# Exploring a minibinder for Bacillus subtilis YlyA

The target is the uncharacterized protein YlyA from Bacillus subtilis.

Target sequence: MNDQLTAIYTELLLMKEELQSRLFEYSCFQVSTSPQAAINQKQKATLIYHIKEELQDVLLALSKIENGTFGYCEETGAPIPLAKLAVLPTARTANDFLYSVQFEKKTLPIWKSTDIEYGQALYE

Starting binder: NSPSDRIEFSPEGEDKFLNYFRFEGLLPLRQFIKVVELEIAETDPNSEKGKGLKRVLDFLRRLEREMAQ

A model of the two together, with the target as the first chain:
């Protein structure tokens, strides 16, 4: 048992280290590591926001493994197969495996102005 | 309306997607490809959602090839 869980835990530790390192670079210095160097301030803030949100999800997943609650959907309480969690270990609900949910998370706070920008998509 | 029915990309949406993964790197892109593959496996391939997911997957795999160069 738990070989898969151990692999997930190890992956989460690596993700944590990577995200903390990237957050330090973006938060403490200009976005000099940005591939586009010309990214405006709004895009920089959006990217920092995404890194922080992902780091919070990683820390939560680590905590769940450490306290024995990992592997359950937060909305329904139903178990999530570890084979799926091995793909996306930060998933908190079954819906997190949906492309549409992941796309929204990765592009928040977007983007009513550029993509599918209708006020109804957000808090208007 | 089923948000998955809006999987088609505008040129602007594609640019945001490209920018996201160019910052995040190849490993997060490969992870996201695997997430899409999981949903495709659970979706009727003849449905509008299934067809849309396959178009997304094709785009992501092209992006992966470009970034792996």
């Amino acid at each position: 048992m738990n070989d898969q869980l151990t692999a997930i835990y190890t992956e989460l530790l690596l993700m944590k280290e990577e995200l903390q390192s990237r957050l330090f670079e973006y938060s403490c210095f200009q976005v000099s590591t940005s591939p586009q160097a010309a990214i405006n301030q709004k895009q920089k803030a959006t990217l920092i926001y995404h890194i922080k949100e992902e780091l919070q999800d990683v820390l939560l997943a680590l905590s769940k493994i450490e306290n024995g609650t990992f592997g359950y959907c937060e909305e329904t309480g139903a178990p999530i197969p570890l084979a799926k969690l091995a793909v996306l270990p930060t998933a908190r609900t079954a819906n997190d495996f949906l492309y549409s949910v992941q796309f929204e998370k990765k592009t928040l706070p977007i983007w009513k102005s550029t993509d599918i920008e209708y006020g109804q998509a957000l808090y208007e | 309306n089923s948000p998955s029915d809006r999987i088609e990309f505008s040129p602007e949406g594609e640019d945001k997607f490209l920018n996201y993964f160019r910052f995040e790197g190849l490993l997060p892109l490969r992870q996201f490809i695997k997430v899409v593959e999981l949903e495709i496996a659970e979706t009727d391939p003849n449905s509008e959602k299934g067809k849309g997911l396959k178009r997304v997957l094709d785009f992501l795999r092209r992006l992966e090839r470009e970034m792996a160069q």

Every structure here, like every gain, loss or unchanged result, is computed rather than measured.

## 1. What does Y20->L do to the starting binder?

Prediction: The replacement is harmless, and the starting binder remains the template, the best design so far. Binder Y20 rests against target H50 and K106, while leucine keeps only the K106 contact. The binder shifts and loses its salt bridge to target R22, at no evident cost.

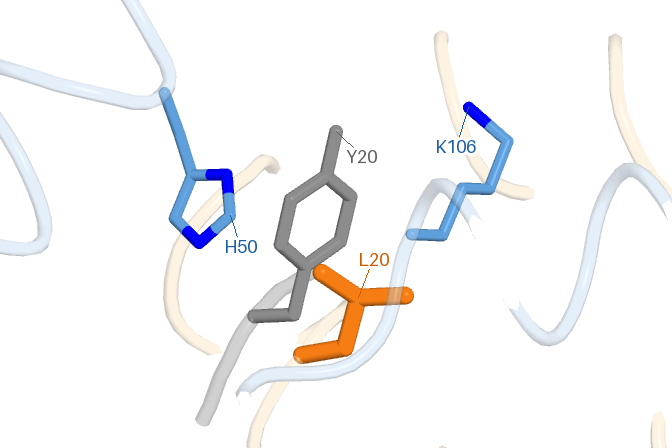
Y20->L beside target H50 and K106, with the old side chain gray, the new one orange and target residues blue. In every panel, a dashed line is a polar contact in that particular model; some don't hold up in repeat predictions, and the text doesn't count them.

## 2. How does R6->L + Y20->T + E24->N fare?

Prediction: This combination is harmful. Binder L6 gains contacts with target Y99, S100 and F103, but the pose moves, position 20 trades target H50 and K106 for T107 and L108, and neutral N24 cannot keep the salt bridge to target R22. No single replacement can be blamed.

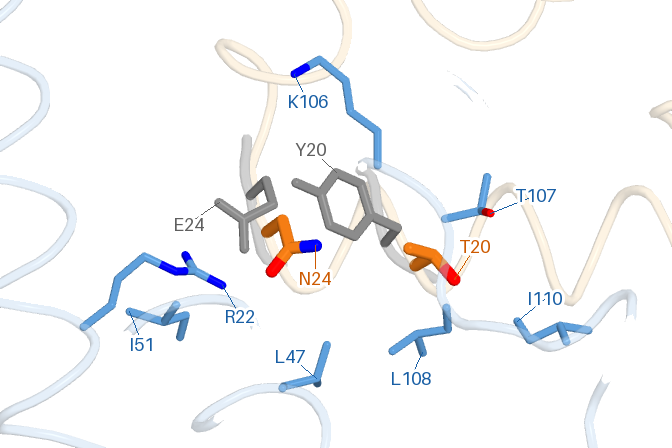
Y20->T and E24->N near target R22, L47, K106 and T107.

## 3. What about Y20->A alone?

Prediction: Alanine is harmful. It loses target H50 and only grazes L47 and K106, and the shifted binder gives up polar links to target R22 and V87. Since leucine is tolerated, position 20 probably needs reach more than an aromatic ring.

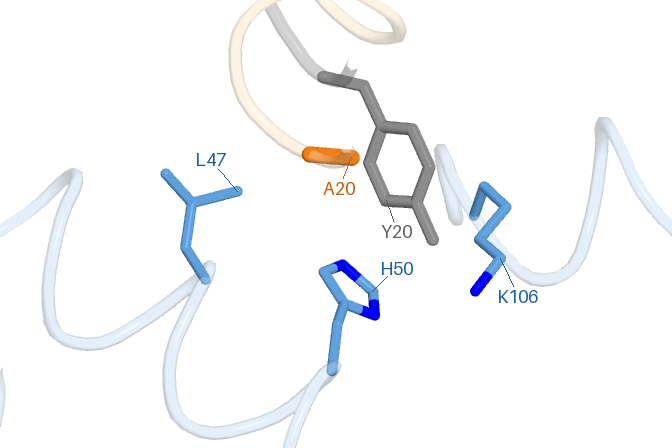
Y20->A with target L47, H50 and K106.

## 4. What happens with E8->A?

Prediction: The replacement is helpful and enters the template. In the binder's first helix, E8 has no lasting partner. Alanine nestles against target Y99 and F103 and makes a backbone hydrogen bond to Y99. A small, uncharged side chain plausibly lets the helix approach these rings.

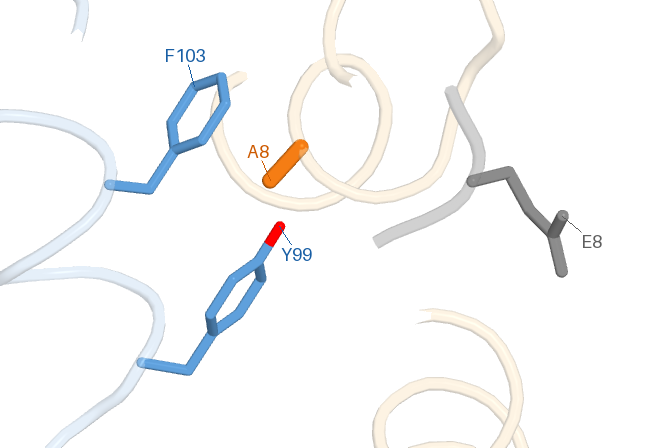
E8->A near target Y99 and F103, with the old binder overlaid on the new pose.

## 5. What comes of D5->A + Y20->A + V35->A + V56->I?

Prediction: Together they are very harmful. In the third helix, binder V35 sits against target L88 and F97, whereas alanine hardly reaches that hydrophobic patch. Position 20 loses target H50 again, and binder A8 loses its hydrogen bond. Positions 5 and 56 keep their partners, so the trimming at 20 and 35 is the likelier cause.

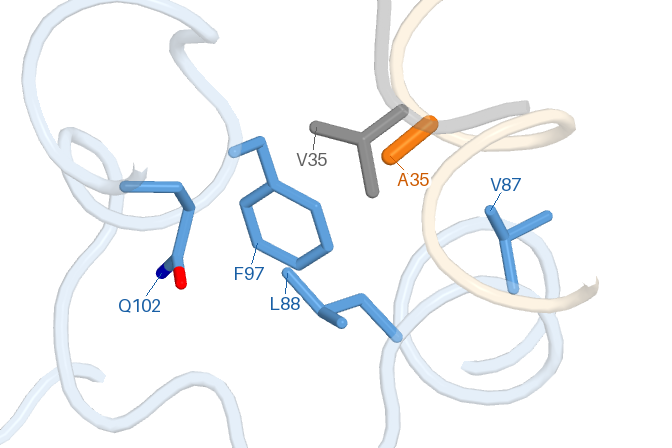
V35->A with target V87, L88 and F97.

## 6. How does the template respond to A8->M + F17->I + V36->W?

Prediction: This set is severely harmful. In the template, A8 and F17 both lie against target Y99 and F103, and binder V36 brushes that same tyrosine. Extra bulk at 8 or 36 might crowd the site, but the variant cannot be placed reliably on the target, so its contacts are unknown.

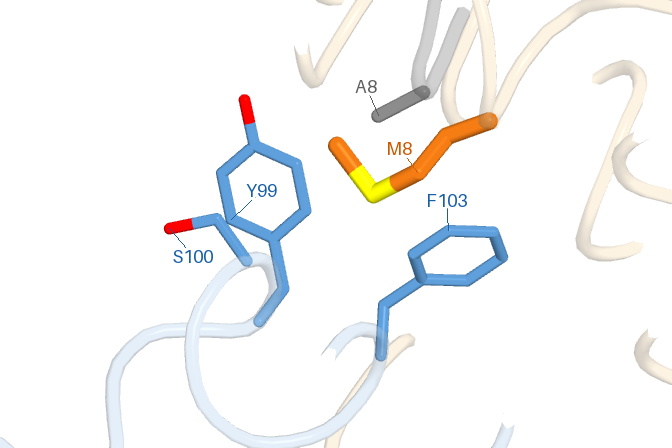
A8->M with target Y99, S100 and F103.

## 7. What follows from E14->I + E24->M + L27->R + F32->M?

Prediction: The group is very helpful and becomes the template. Binder M24 exchanges a salt bridge with target R22 for a backbone hydrogen bond, and lays its nonpolar chain on target L47 and I51. Position 27, previously unengaged, now pairs a positive charge with target E18.

Binder M32 keeps target Q102 and K106 but leaves Y99, which binder I14 only skims. The new contacts at 24 and 27 are plausible contributors, though neither replacement is tested alone.

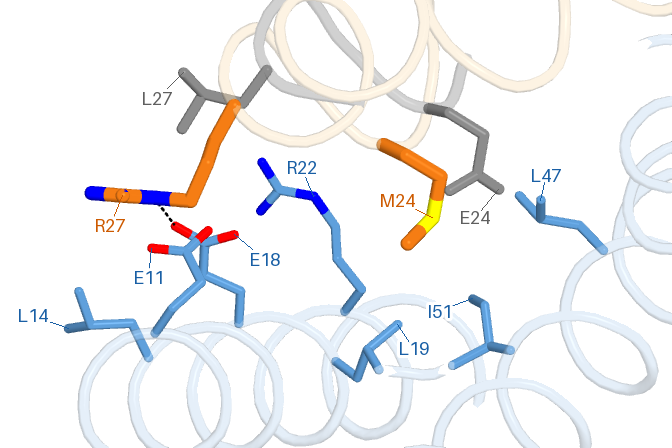
E24->M and L27->R near target E18, R22, L47 and I51.

## 8. What is the effect of S4->A + F9->E + F23->M?

Prediction: These are slightly helpful, and all three carry forward. In the second helix, binder M23 keeps the backbone hydrogen bond to target R22 and the contact with L47, and adds T46. That may offset position 4 letting go of target E104 and position 9 drawing back from target Y99.

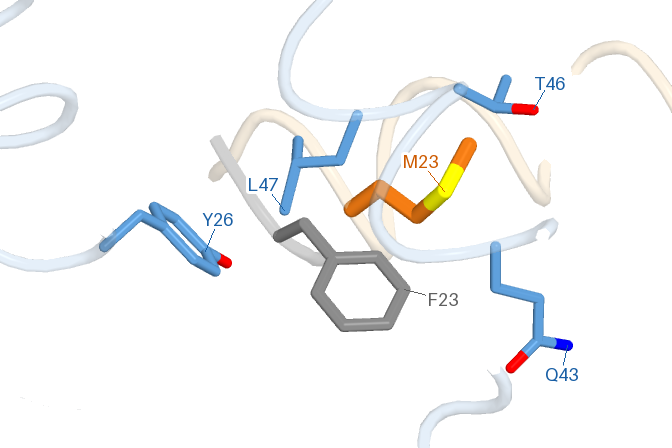
F23->M with target Y26, Q43, T46 and L47.

## 9. How does F17->M + M23->Q + M32->F + V36->I compare?

Prediction: The changes are harmless, leaving the template in place. Binder M17 loses target Q102 and T107, and binder Q23 loses target T46 while keeping its backbone bond. Meanwhile binder F32 and I36 both meet target Y99, perhaps compensating.

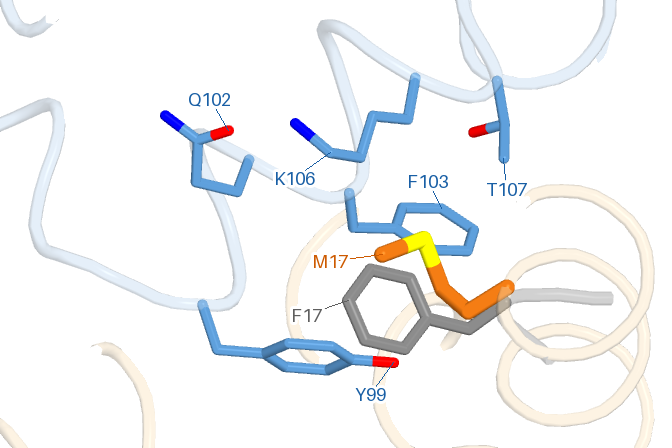
F17->M with target Y99, Q102, F103, K106 and T107.

## 10. What does F17->T do on its own?

Prediction: Threonine is harmless, though not adopted. Binder F17 spreads across target Y99, Q102, F103, K106 and T107. Threonine contacts only the tyrosine but hydrogen-bonds to it, so the broad phenylalanine footprint appears dispensable.

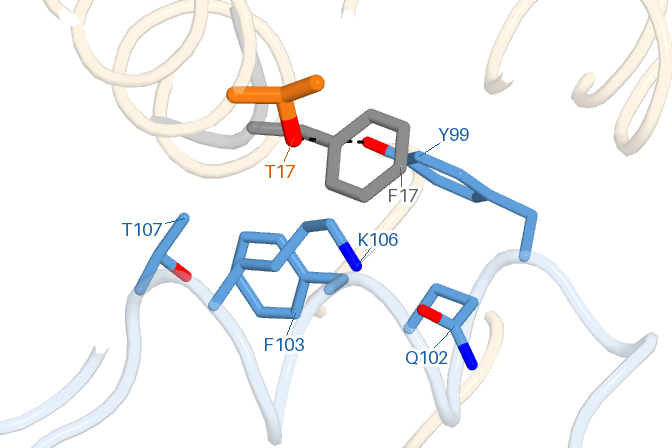
F17->T near target Y99, F103 and K106.

## 11. Where does D5->T + K16->S + M24->I + E42->R lead?

Prediction: The result is slightly harmful. Binder E42 forms a salt bridge with target K84, and arginine puts two positive charges together instead. Binder I24 keeps target I51 but loses H50, while position 16 settles on target T107 and position 5 leaves target S100. Repulsion is a reasonable, unproven explanation.

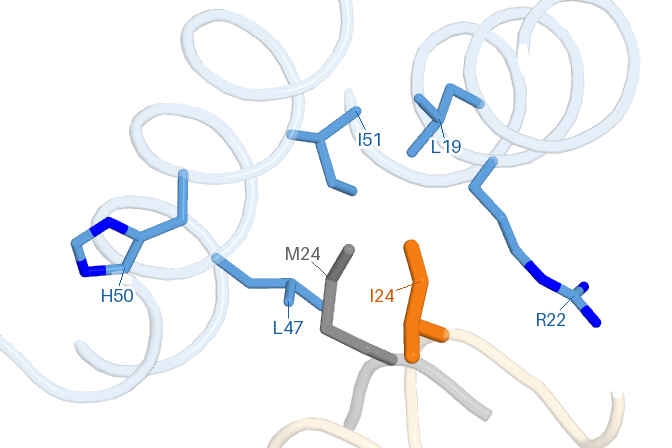
M24->I with target L19, R22, H50 and I51.

## 12. What changes with A8->S?

Prediction: Serine is harmless, and the template keeps alanine. Both touch target Y99 and F103 and make the backbone hydrogen bond to Y99. This suggests that small size matters more here than being strictly nonpolar.

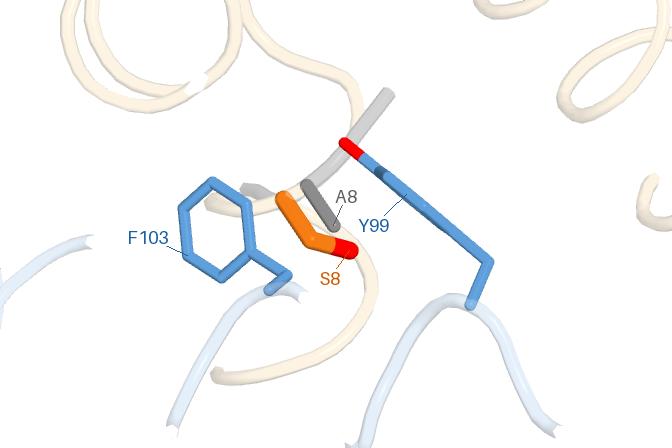
A8->S beside target Y99 and F103.

## 13. How does M32->W fare?

Prediction: This single replacement is very harmful. Binder M32 lies along target Q102 and K106, while tryptophan swaps K106 for L98. Elsewhere, binder A8 loses its hydrogen bond to target Y99 and its contact with F103. Methionine and phenylalanine both fit at 32, so the larger double ring probably disturbs the neighboring interface.

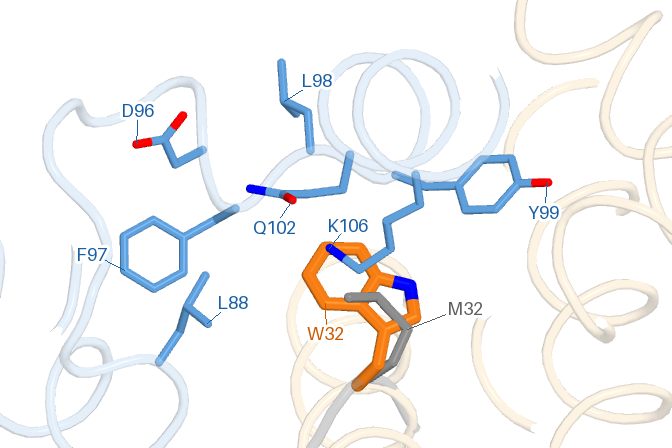
M32->W near target L98, Y99, Q102 and K106.

## 14. What about E42->W?

Prediction: The swap is harmless and leaves the template unchanged. The salt bridge to target K84 disappears, and tryptophan finds no stable partner. That bridge therefore seems optional, although new contacts with the target's tail may mask its loss.

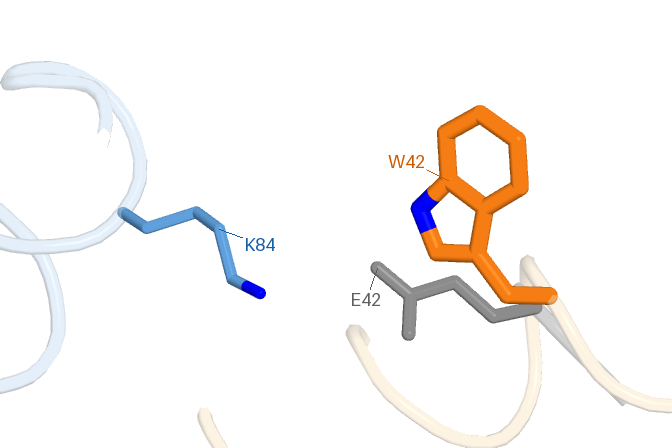
E42->W with target K84.

## 15. What results from A8->L + M23->F + M24->Q + G25->E?

Prediction: The combination is strongly harmful. Binder L8 loses hold of target Y99 and F103. Positions 23 and 24 both lose their backbone bonds to target R22, and polar Q24 gives up target I51. A new salt bridge from binder loop residue E25 to target R22 apparently cannot repay the losses at both sites.

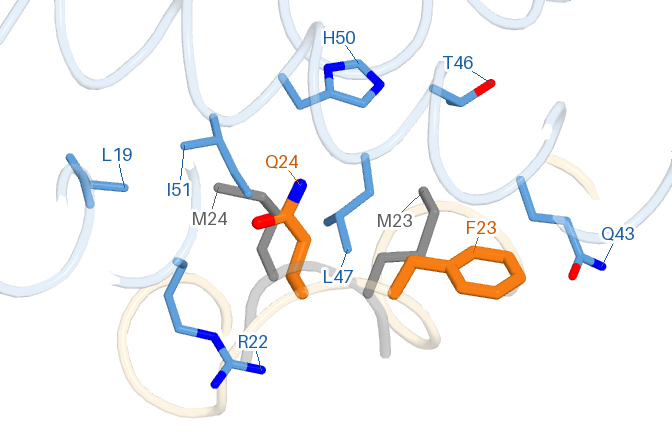
M23->F and M24->Q near target R22, Q43, L47, H50 and I51.

## 16. How does I7->E + E9->F + K16->A + F17->L turn out?

Prediction: It is harmless, and the template stands. Binder L17 retains most of phenylalanine's partners, and E7 adds a salt bridge to target K112. Binder F9 and A16 lean on target Y99 and T107, respectively. Lost contacts with target H50 and F97 may cancel these gains.

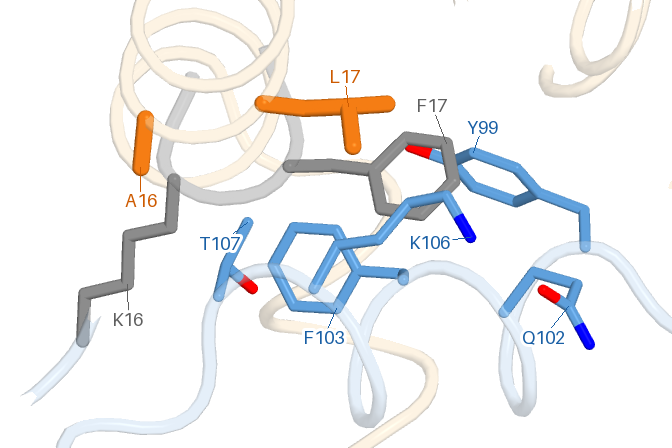
F17->L and K16->A near target Y99, F103, K106 and T107.

## 17. What does K16->S do alone?

Prediction: This replacement is harmless but is not retained. Lysine and serine both merely brush target T107. Serine by itself is thus unlikely to explain the small decline in trial 11.

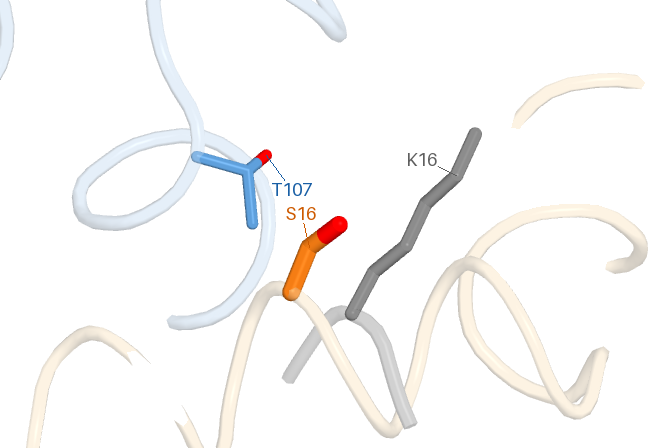
K16->S beside target T107.

## 18. What happens with I7->Y + F17->V + E39->Y?

Prediction: The trio is harmless, with no change of template. Binder V17 touches only target F103. Binder Y39 stays against target L98 and Y99 but loses glutamate's hydrogen bond to the Y99 backbone. A new hydrogen bond from binder Y7 to target Y123 may help balance this.

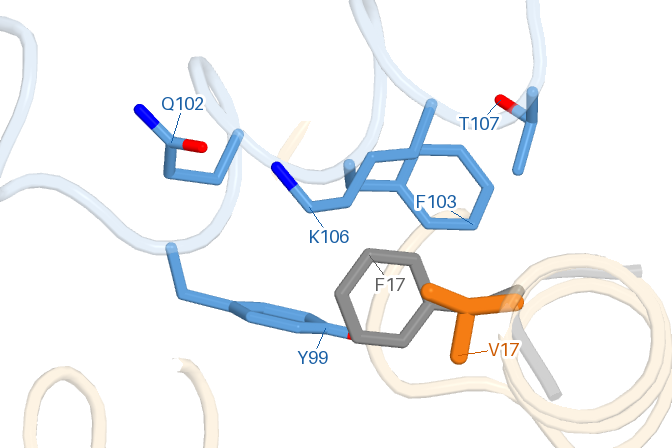
F17->V near target Y99, F103 and K106.

## 19. How does K16->T + Y20->Q + M23->L + R27->Q compare?

Prediction: These replacements are harmless, and none is carried forward. Binder Q20 hydrogen-bonds to target H50 and still reaches K106, consistent with a need for length. Binder L23 keeps the backbone bond to target R22, and binder T16 meets target T107 and W111. Position 27 loses its salt bridge to target E18, so that pair seems nonessential here.

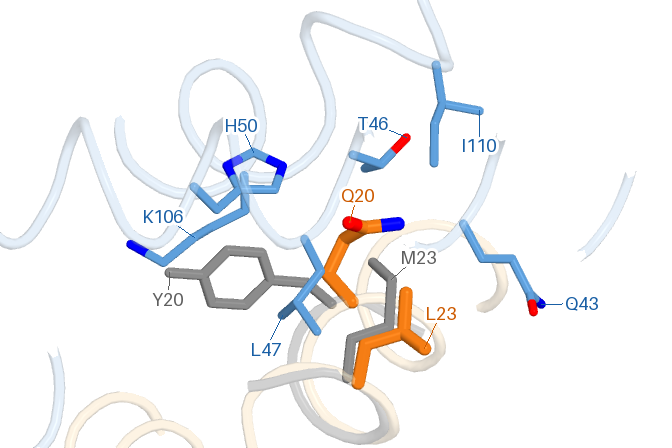
M23->L and Y20->Q near target T46, L47, H50 and K106.

## What does YlyA want from a binder?

The best design overall is the template from trial 8, predicted to be far better than the starting binder, with a confidently modelled interface. It carries S4->A + E8->A + F9->E + E14->I + F23->M + E24->M + L27->R + F32->M.

Final binder: NSPADRIAESPEGIDKFLNYFRMMGLRPLRQMIKVVELEIAETDPNSEKGKGLKRVLDFLRRLEREMAQ

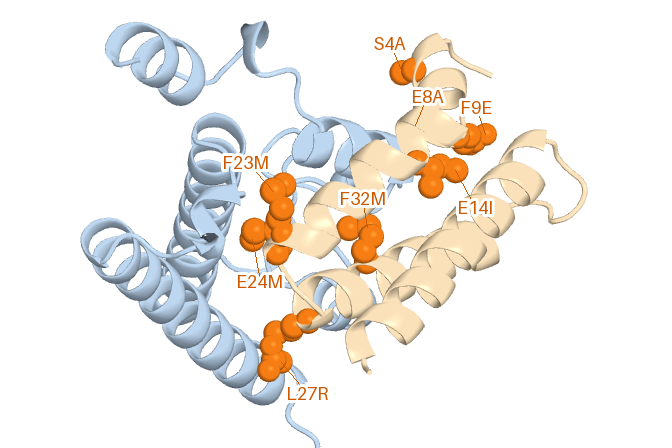
The final complex, with the target pale blue, the binder pale orange and side chains that differ from the start as orange spheres.

The predictions favor a small residue, alanine or serine, at binder position 8, against target Y99 and F103. At 20 they favor enough length to lie along target K106, as tyrosine, leucine and glutamine do. At 32, methionine or phenylalanine suits target Q102 and K106.

Less directly, the combined trials favor backbone hydrogen bonds from 23 and 24 to target R22, a nonpolar side chain at 24 facing target I51, and valine at 35 against target L88 and F97. Position 17 accepts varied side chains despite its broad contacts, and the salt bridges from 27 and 42 each appear dispensable.

The clearest things to avoid are tryptophan at 32 and alanine at 20, each predicted to be harmful alone, and glutamate at 8. Bulky residues at 8, alanine at 35 and a positive charge facing target K84 also look unfavorable, though they appear only alongside other replacements.